# Sequence edits in a nanobody designed against ThiS

Target, thiamine biosynthesis protein ThiS from Gammaproteobacteria: MDKIEFILNDKEELIEQNSSLLLLIKRKKIQERNIAIEVNQKIIPKSEWNDFKIKQNDIIEVVTAIGGG

Starting nanobody (VHH, 126 residues): QVQLQESGGGLVQAGGSLRLSCAASGNTFSIDRYGWYRQAPGKERELVASITSKGYAYYADSVKGRFTISRDNAKNTVYLQMNSLKPEDTAVYYCAARDRDYVYDGSYNQPGYRYWGQGTQVTVSS

This is the structural model for those sequences.
């Protein structure tokens, strides 16, 4: 079984093991402008999204970013 | 708008247990997340655990497996059950709450926790 469970915007989700935040963003068609991504209470910079691997039970939230991001 | 009142702190021997409570009052419908933070003397405040409105919990590695966060929505109360306590857990513990409409402003830490309790002291002796 190669899928993991995690939370996106307070909803249960599944994704393949070793998937990146960037893959999640593209698959869910999340608009990338004026947002920040929070994983487990920590903001992950956009430059790290492709390298950040989602883990089992991660709590991920897409939040609005003020001041142009 | 939202007030948070912690209770349950105290002195306990290493290996012991404590249960902290955080009673929330005011306009609590706006809250999408509660957290427990702690601050030891001379150290920065650090996240211990958080819980979403639907009950999904996150734990810092240092407490995982020993601490459990939970909430009782009918009582507007959040709990931190602390088991297998160590002297390193000695700190002031703070309850915090974040509004559903939080907007990230580029600040580094404590992402959007607007409301804070006064803190409750936990002291673990060997």

The site on ThiS included the acidic residues D10, E12, E38 and E61, the polar loop residues N40 and Q41, and a largely nonpolar surface formed by A36, I43 and V63 through I66. The binder's CDR1 faced E38 and E61, its CDR2 lay against D10, E12 and N40, and its CDR3 reached across to the nonpolar surface.

All structures and effects on binding were predicted computationally, and none was measured. Residues are numbered sequentially along each chain, not by an antibody scheme. Each trial was made from, and compared with, the best design up to that point, called the parent sequence.

## Trial 1: D32G + Y56R + Y104N

In the binder, D32 (CDR1) lay near the like-charged target E61, and Y56 (CDR2) rested on I7, D10 and E12, hydrogen bonding to E12. Y104 (CDR3) contacted target A36, I43 and A65 and formed backbone hydrogen bonds with T64 and I66. The modelled interface deteriorated sharply, and the parent sequence was kept. No reliable binding mode emerged, and the loss could not be assigned to any single edit.

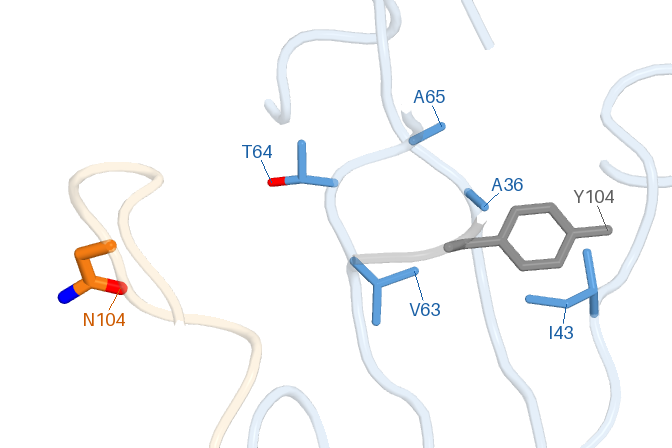
Y104N laid onto the parent's pose, with the old side chain in gray, the new one in orange and target A36, I43 and V63 through A65 in blue. Dashes in these pictures mark polar contacts in a single prediction; the text follows the consensus of the predictions, so the two can differ.

## Trial 2: Y104F

This edit removed only the hydroxyl from the binder ring lying on target A36, I43 and A65. Predicted binding was essentially unchanged, and the edit was not retained. F104 preserved the packing and backbone bonds, while binder Y108 came into contact with target I43. The hydroxyl appeared dispensable on this nonpolar surface.

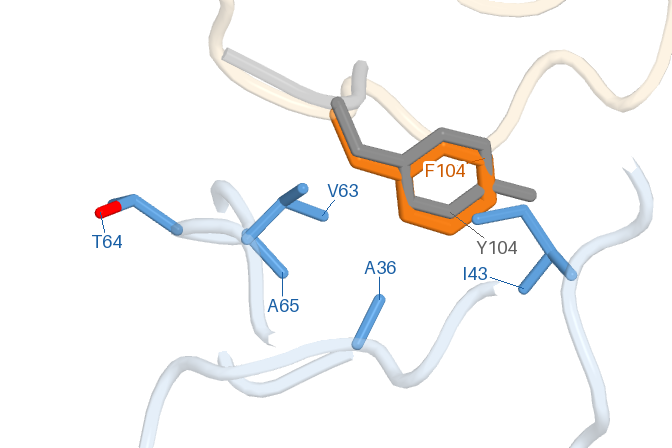
Y104F beside target A36, I43 and V63 through A65.

## Trial 3: Y104Q

The same ring on target A36, I43 and A65 was exchanged for a flexible amide side chain. A large predicted loss followed, leaving the parent sequence in place. The variant could not be positioned with confidence. Since phenylalanine had been tolerated, the likely cause was removal of the broad, nonpolar ring face.

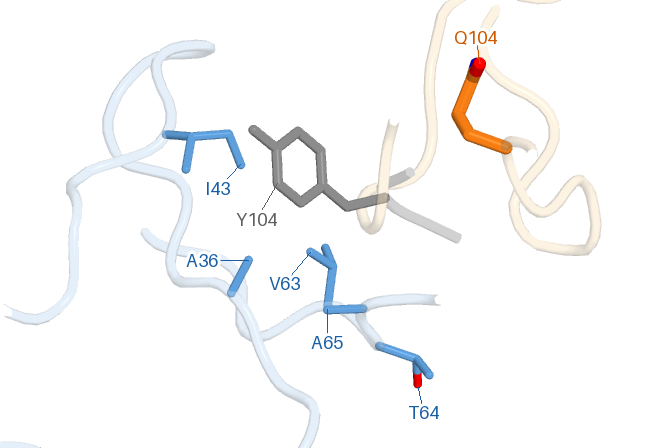
Y104Q superimposed on the parent's pose, near target A36, I43 and A65.

## Trial 4: R33S + Y56H + Y58K

Binder R33 (CDR1) formed salt bridges with target E38 and E61 and touched Q41. In CDR2, Y56 covered target I7, D10 and E12, and Y58 lay against N40. The combination was computed to be strongly unfavorable and was discarded. No dependable complex was obtained. Lost charge pairing and reduced aromatic packing were both plausible causes, but the trial did not separate them.

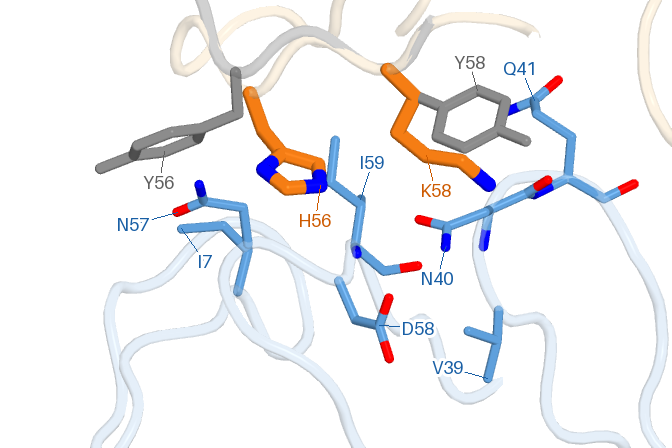
Y56H + Y58K laid onto the parent's pose, with target I7, N40, Q41 and I59.

## Trial 5: S53F + V103I + Y104F

Binder S53 (CDR2) hydrogen bonded to target D10. In CDR3, V103 touched target T64 and I66, and Y104 lay on A36, I43 and A65. The modelled interface improved, and all three edits entered the parent sequence.

F53 only grazed D10, I103 met T64 and A65, and F104 kept the tyrosine's contacts. Binder Y108 again reached target I43, as it had without benefit in trial 2. These contacts offered no clear explanation for the gain.

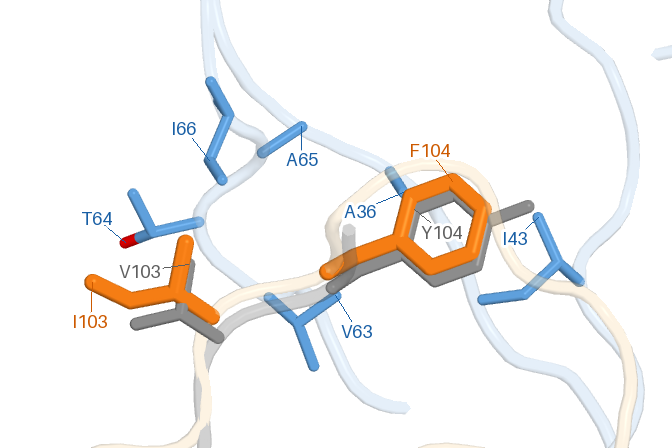
V103I + Y104F against target A36, I43 and V63 through I66.

## Trial 6: Y58F

Binder Y58, which leaned on target N40, lost its hydroxyl. The edit was computed to be about neutral and was not carried forward. F58 still met N40, suggesting that the ring sufficed for this contact. Elsewhere, binder D105 ceased to touch target I66.

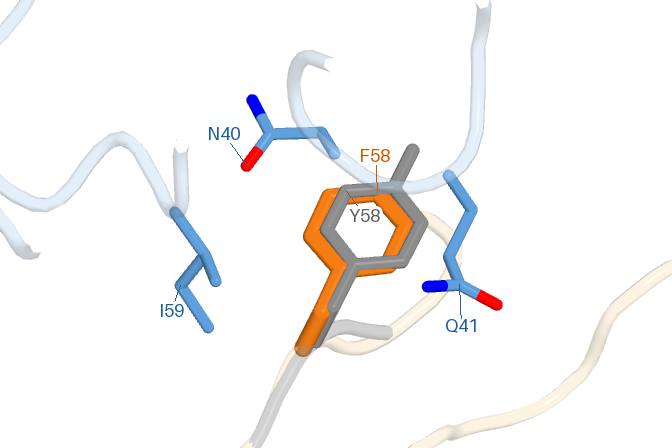
Y58F near target N40, Q41 and I59.

## Trial 7: F104P

Proline replaced binder F104, which covered target A36, I43 and A65 and paired its backbone with T64 and I66. This was predicted to weaken binding greatly, so F104 stayed. P104 merely brushed I43 and made none of the backbone bonds. Binder D105 also left I66, although R33 added packing against target E61. Proline lacks both an aromatic ring and a backbone NH, so it probably disrupted packing and backbone pairing together.

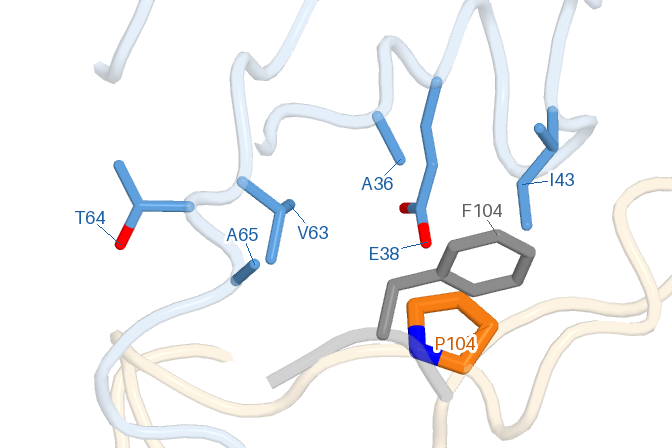
F104P among target A36, E38, I43 and V63 through A65.

## Trial 8: I103V

Binder I103, in contact with target T64 and A65, was returned to valine. The prediction hardly moved, and the parent sequence kept isoleucine. V103 touched T64, A65 and I66, so either β-branched side chain seemed adequate. Together with trial 2, this pointed to S53F or a combined effect as the source of the gain in trial 5, although S53F had not been tested alone.

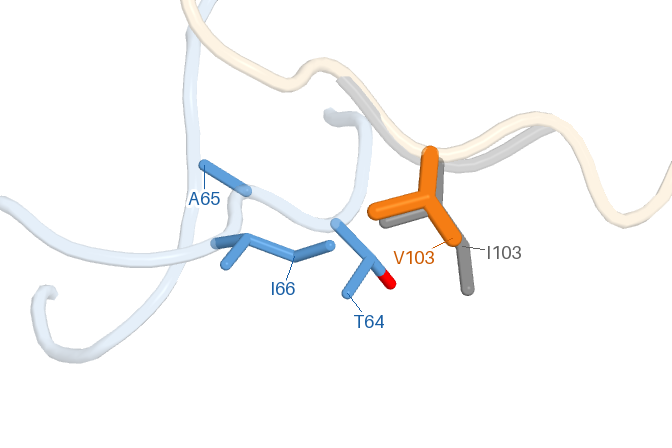
I103V alongside target T64, A65 and I66.

## Trial 9: T52N

In CDR2, binder T52 hydrogen bonded to target D10. Substituting asparagine produced a large predicted loss, and the edit was dropped. The resulting pose was too uncertain to interpret. Asparagine can also donate hydrogen bonds, so the position may have depended on threonine's compact shape and the placement of its hydroxyl.

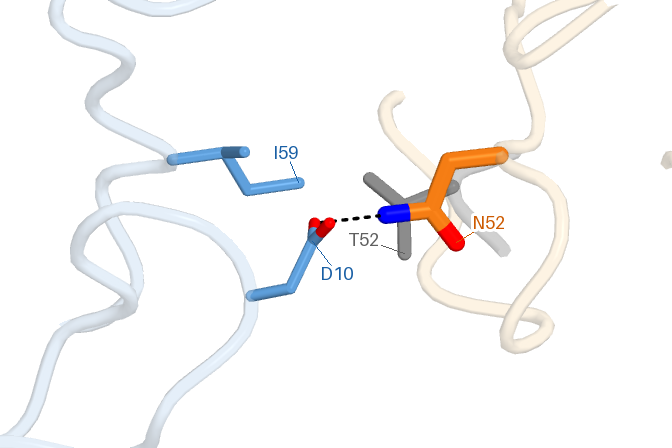
T52N with target D10 and I59.

## Trial 10: G106L

Binder G106, in CDR3, had no persistent contact with the target. Leucine there was predicted to strengthen binding and joined the parent sequence.

L106 lay against target A36, A65 and G68 and formed a backbone hydrogen bond with I66. Binder F104 exchanged its contact with A36 for one with V63, while Y102 left V63 and R33 lost its salt bridge to target E38. Covering more nonpolar surface and extending the backbone pairing probably outweighed these losses. Replacing glycine may also have made the loop less flexible.

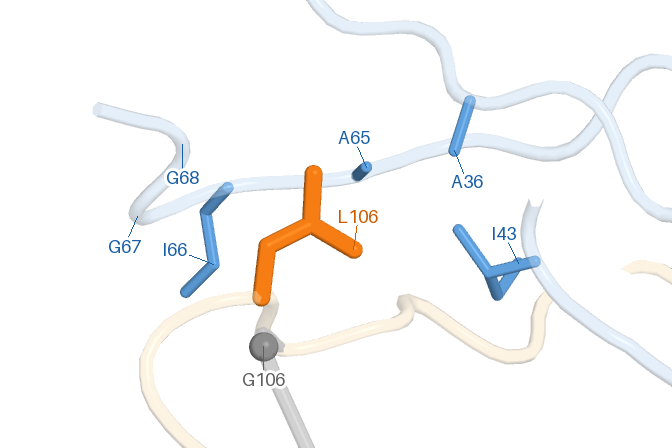
G106L beside target A36, I43 and A65 through G68.

## Trial 11: D32K

This edit reversed the charge of binder D32, which had begun near target E61 but held no stable contact in the current parent sequence. It was computed to be favorable and was carried forward. K32 formed a salt bridge with E61, suggesting that a long, positive side chain suited this acidic patch better than a short, negative one.

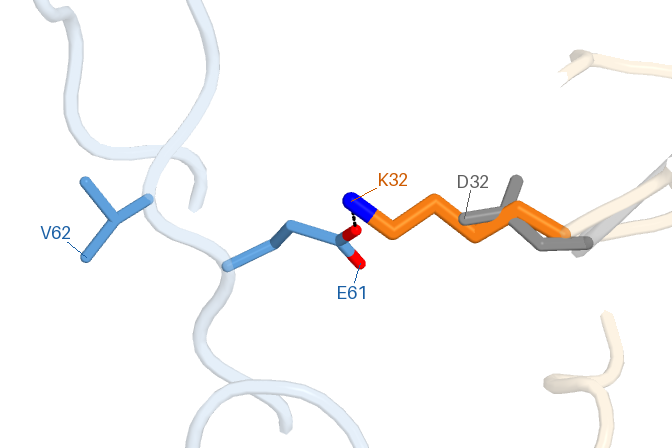
D32K near target E61 and V62.

## Trial 12: F53Y

A hydroxyl was added to binder F53, which made only glancing contact with target D10. No appreciable change in binding was predicted, and F53 remained. Y53 made a hydrogen bond to D10 involving the backbone, which apparently added little at this edge of the interface.

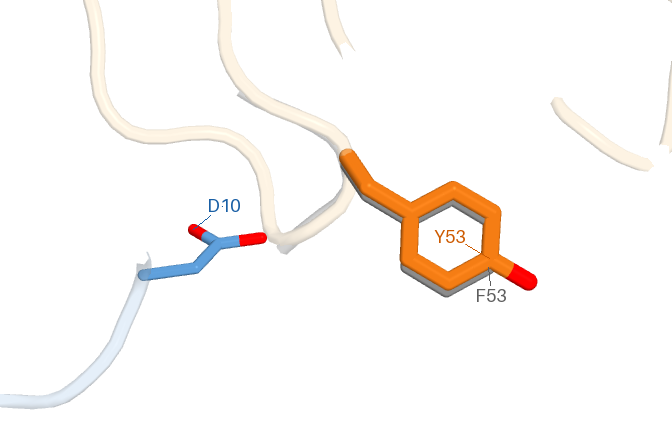
F53Y next to target D10.

## Trial 13: D105G

Binder D105 sat between F104 and L106 in CDR3 and rested against target I66. With glycine in its place the modelled interface deteriorated markedly, and the edit was rejected. G105 held no lasting contact. Binder I103 also lost target T64, and F104 lost both its packing against V63 and its backbone bond to T64. This spread suggested that glycine had loosened the whole segment.

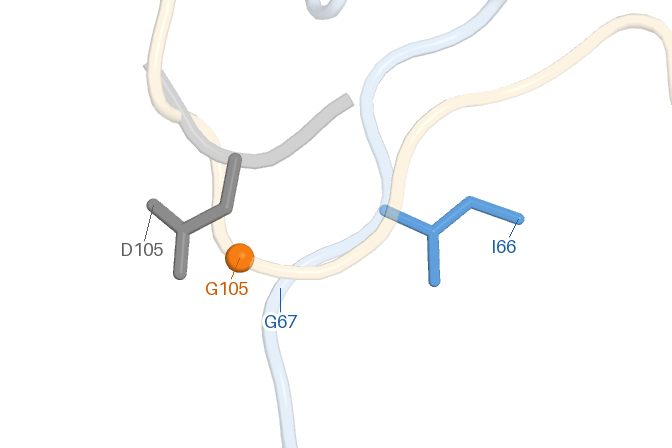
D105G with target I66 and G67.

## Trial 14: R98K

Binder R98, in CDR3, formed a salt bridge with target E38. Exchanging it for lysine was computed to be highly unfavorable, and arginine was kept. K98 bridged to both E38 and E61, while binder L106 lost contact with target A36. The contacts did not account for so large a loss, though arginine's flat guanidinium group may have provided a geometry that lysine could not.

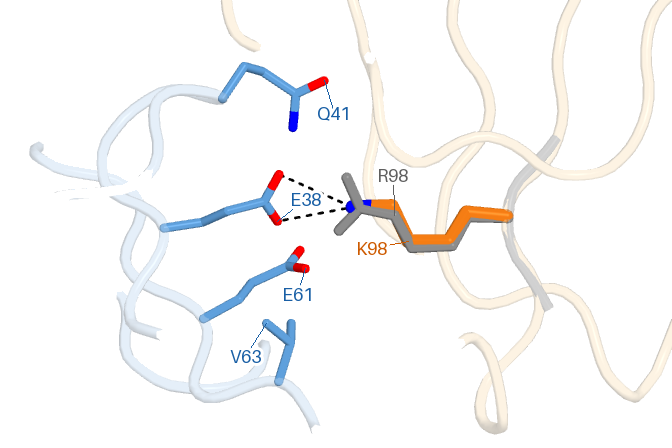
R98K among target E38, Q41, E61 and V63.

## Trial 15: K54Q

Binder K54, in CDR2, touched target D10 and made a backbone hydrogen bond to it. Glutamine left predicted binding much as it was, and the parent sequence stood. Q54 retained both interactions, and binder F53 gained a backbone hydrogen bond to D10. The positive charge at position 54 therefore seemed unimportant.

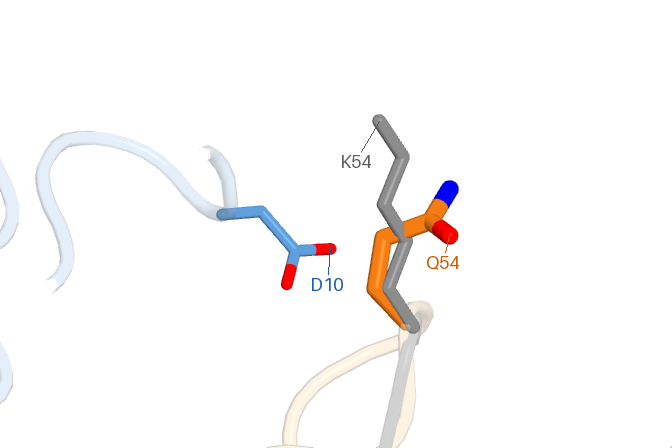
K54Q beside target D10.

## Trial 16: S107G

This edit removed the side chain of binder S107, a CDR3 residue that skimmed target G67 and G68. The computed effect was negligible, and serine was retained. G107 stayed in faint contact with G68. Glycine was probably tolerated here because the position lay beyond the segment paired with the target backbone.

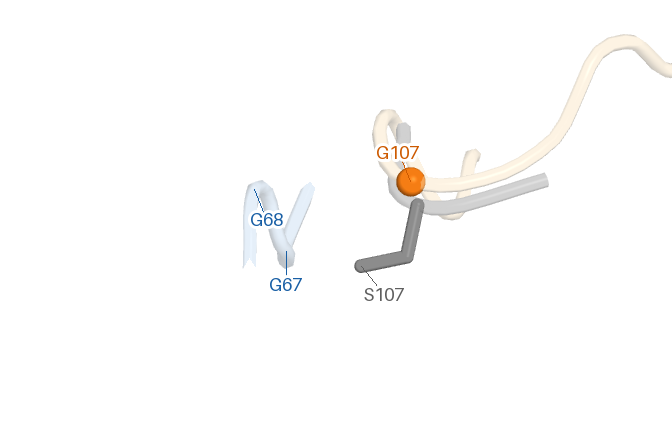
S107G near target G67 and G68.

## Trial 17: F104S

Serine replaced binder F104, which by now lay on target I43, V63 and A65 and still paired with T64 and I66. The predicted loss was severe, and the edit was not kept. S104 had no stable contact, and the binder shifted. Its K32 lost the bridge to target E61, and I103 and D105 left I66, while I103 reached V63 and binder P111 met target Q41. The ring had apparently helped anchor the entire pose.

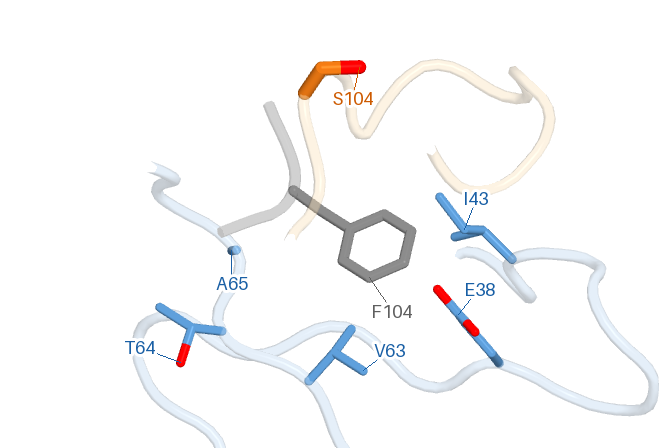
F104S with target E38, I43 and V63 through A65.

## Trial 18: R98L

Binder R98, the salt-bridge partner of target E38, was changed to a nonpolar residue. Binding was predicted to weaken substantially, so the parent sequence was unchanged. L98 did not engage the target consistently, and binder R33 took up the bridge to E38 without making up the loss. Taken with R98K, this implied that both the charge and the shape of arginine mattered.

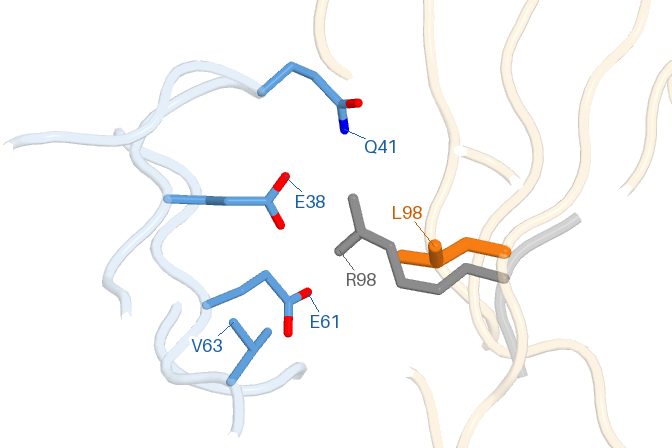
R98L near target E38, Q41, E61 and V63.

## Trial 19: T52L + F104L + S107H

In the binder, T52 hydrogen bonded to target D10, F104 covered I43, V63 and A65, and S107 lightly touched G67 and G68. Together the edits gave a large predicted loss, and none was adopted.

L52 lay against target D10 and I59 without the hydrogen bond. L104 kept the packing and backbone bonds and added target E38, and H107 met G67. Binder R33 regained its bridge to E38, and binder S50 traded packing against target Q41 for a hydrogen bond. Earlier trials cast suspicion on losing T52 or the ring at 104, but neither was isolated here.

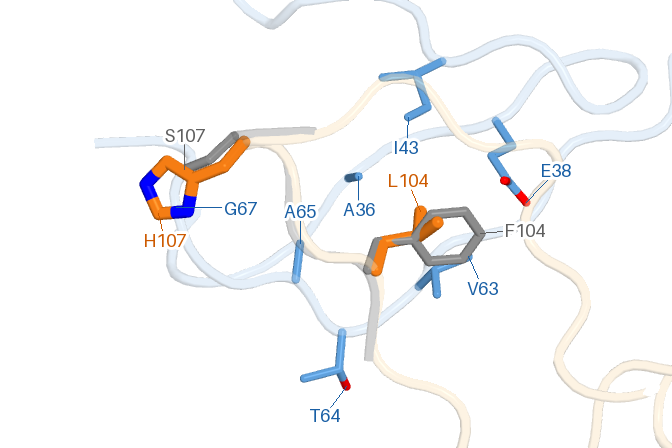
F104L + S107H with target E38, I43, V63, A65 and G67.

## The design carrying D32K + S53F + V103I + Y104F + G106L

Best sequence overall: QVQLQESGGGLVQAGGSLRLSCAASGNTFSIKRYGWYRQAPGKERELVASITFKGYAYYADSVKGRFTISRDNAKNTVYLQMNSLKPEDTAVYYCAARDRDYIFDLSYNQPGYRYWGQGTQVTVSS

This design combined the edits of trials 5, 10 and 11. Its interface was modelled with confidence and represented a large predicted gain over the starting nanobody.

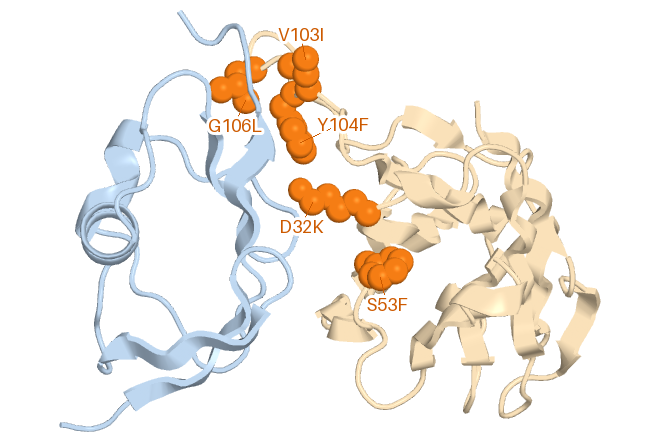
The whole final complex, with ThiS in pale blue, the binder in pale orange and the side chains that differ from the start as orange spheres.

## What the predictions favored against ThiS

The predictions favored a CDR3 that paired its backbone with target T64 and I66 and covered the adjacent nonpolar surface. In the binder, this meant valine or isoleucine at 103, phenylalanine or tyrosine at 104, aspartate rather than glycine at 105, and leucine at 106.

Opposite target E38 and E61, they favored positive side chains, with lysine at binder position 32 and specifically arginine at 98. Threonine at 52 was preferred against target D10. Binder R33 and Y56 also made close contacts but were changed only in combinations, and binder L47, S50 and Y113, which surrounded target Q41, were never varied.

The binder tolerated either phenylalanine or tyrosine at 53 and 58, glutamine at 54 and glycine at 107. The changes to avoid, by these predictions, were serine, glutamine or proline at 104, glycine at 105, and replacements of T52 or R98, even ones as mild in appearance as T52N and R98K.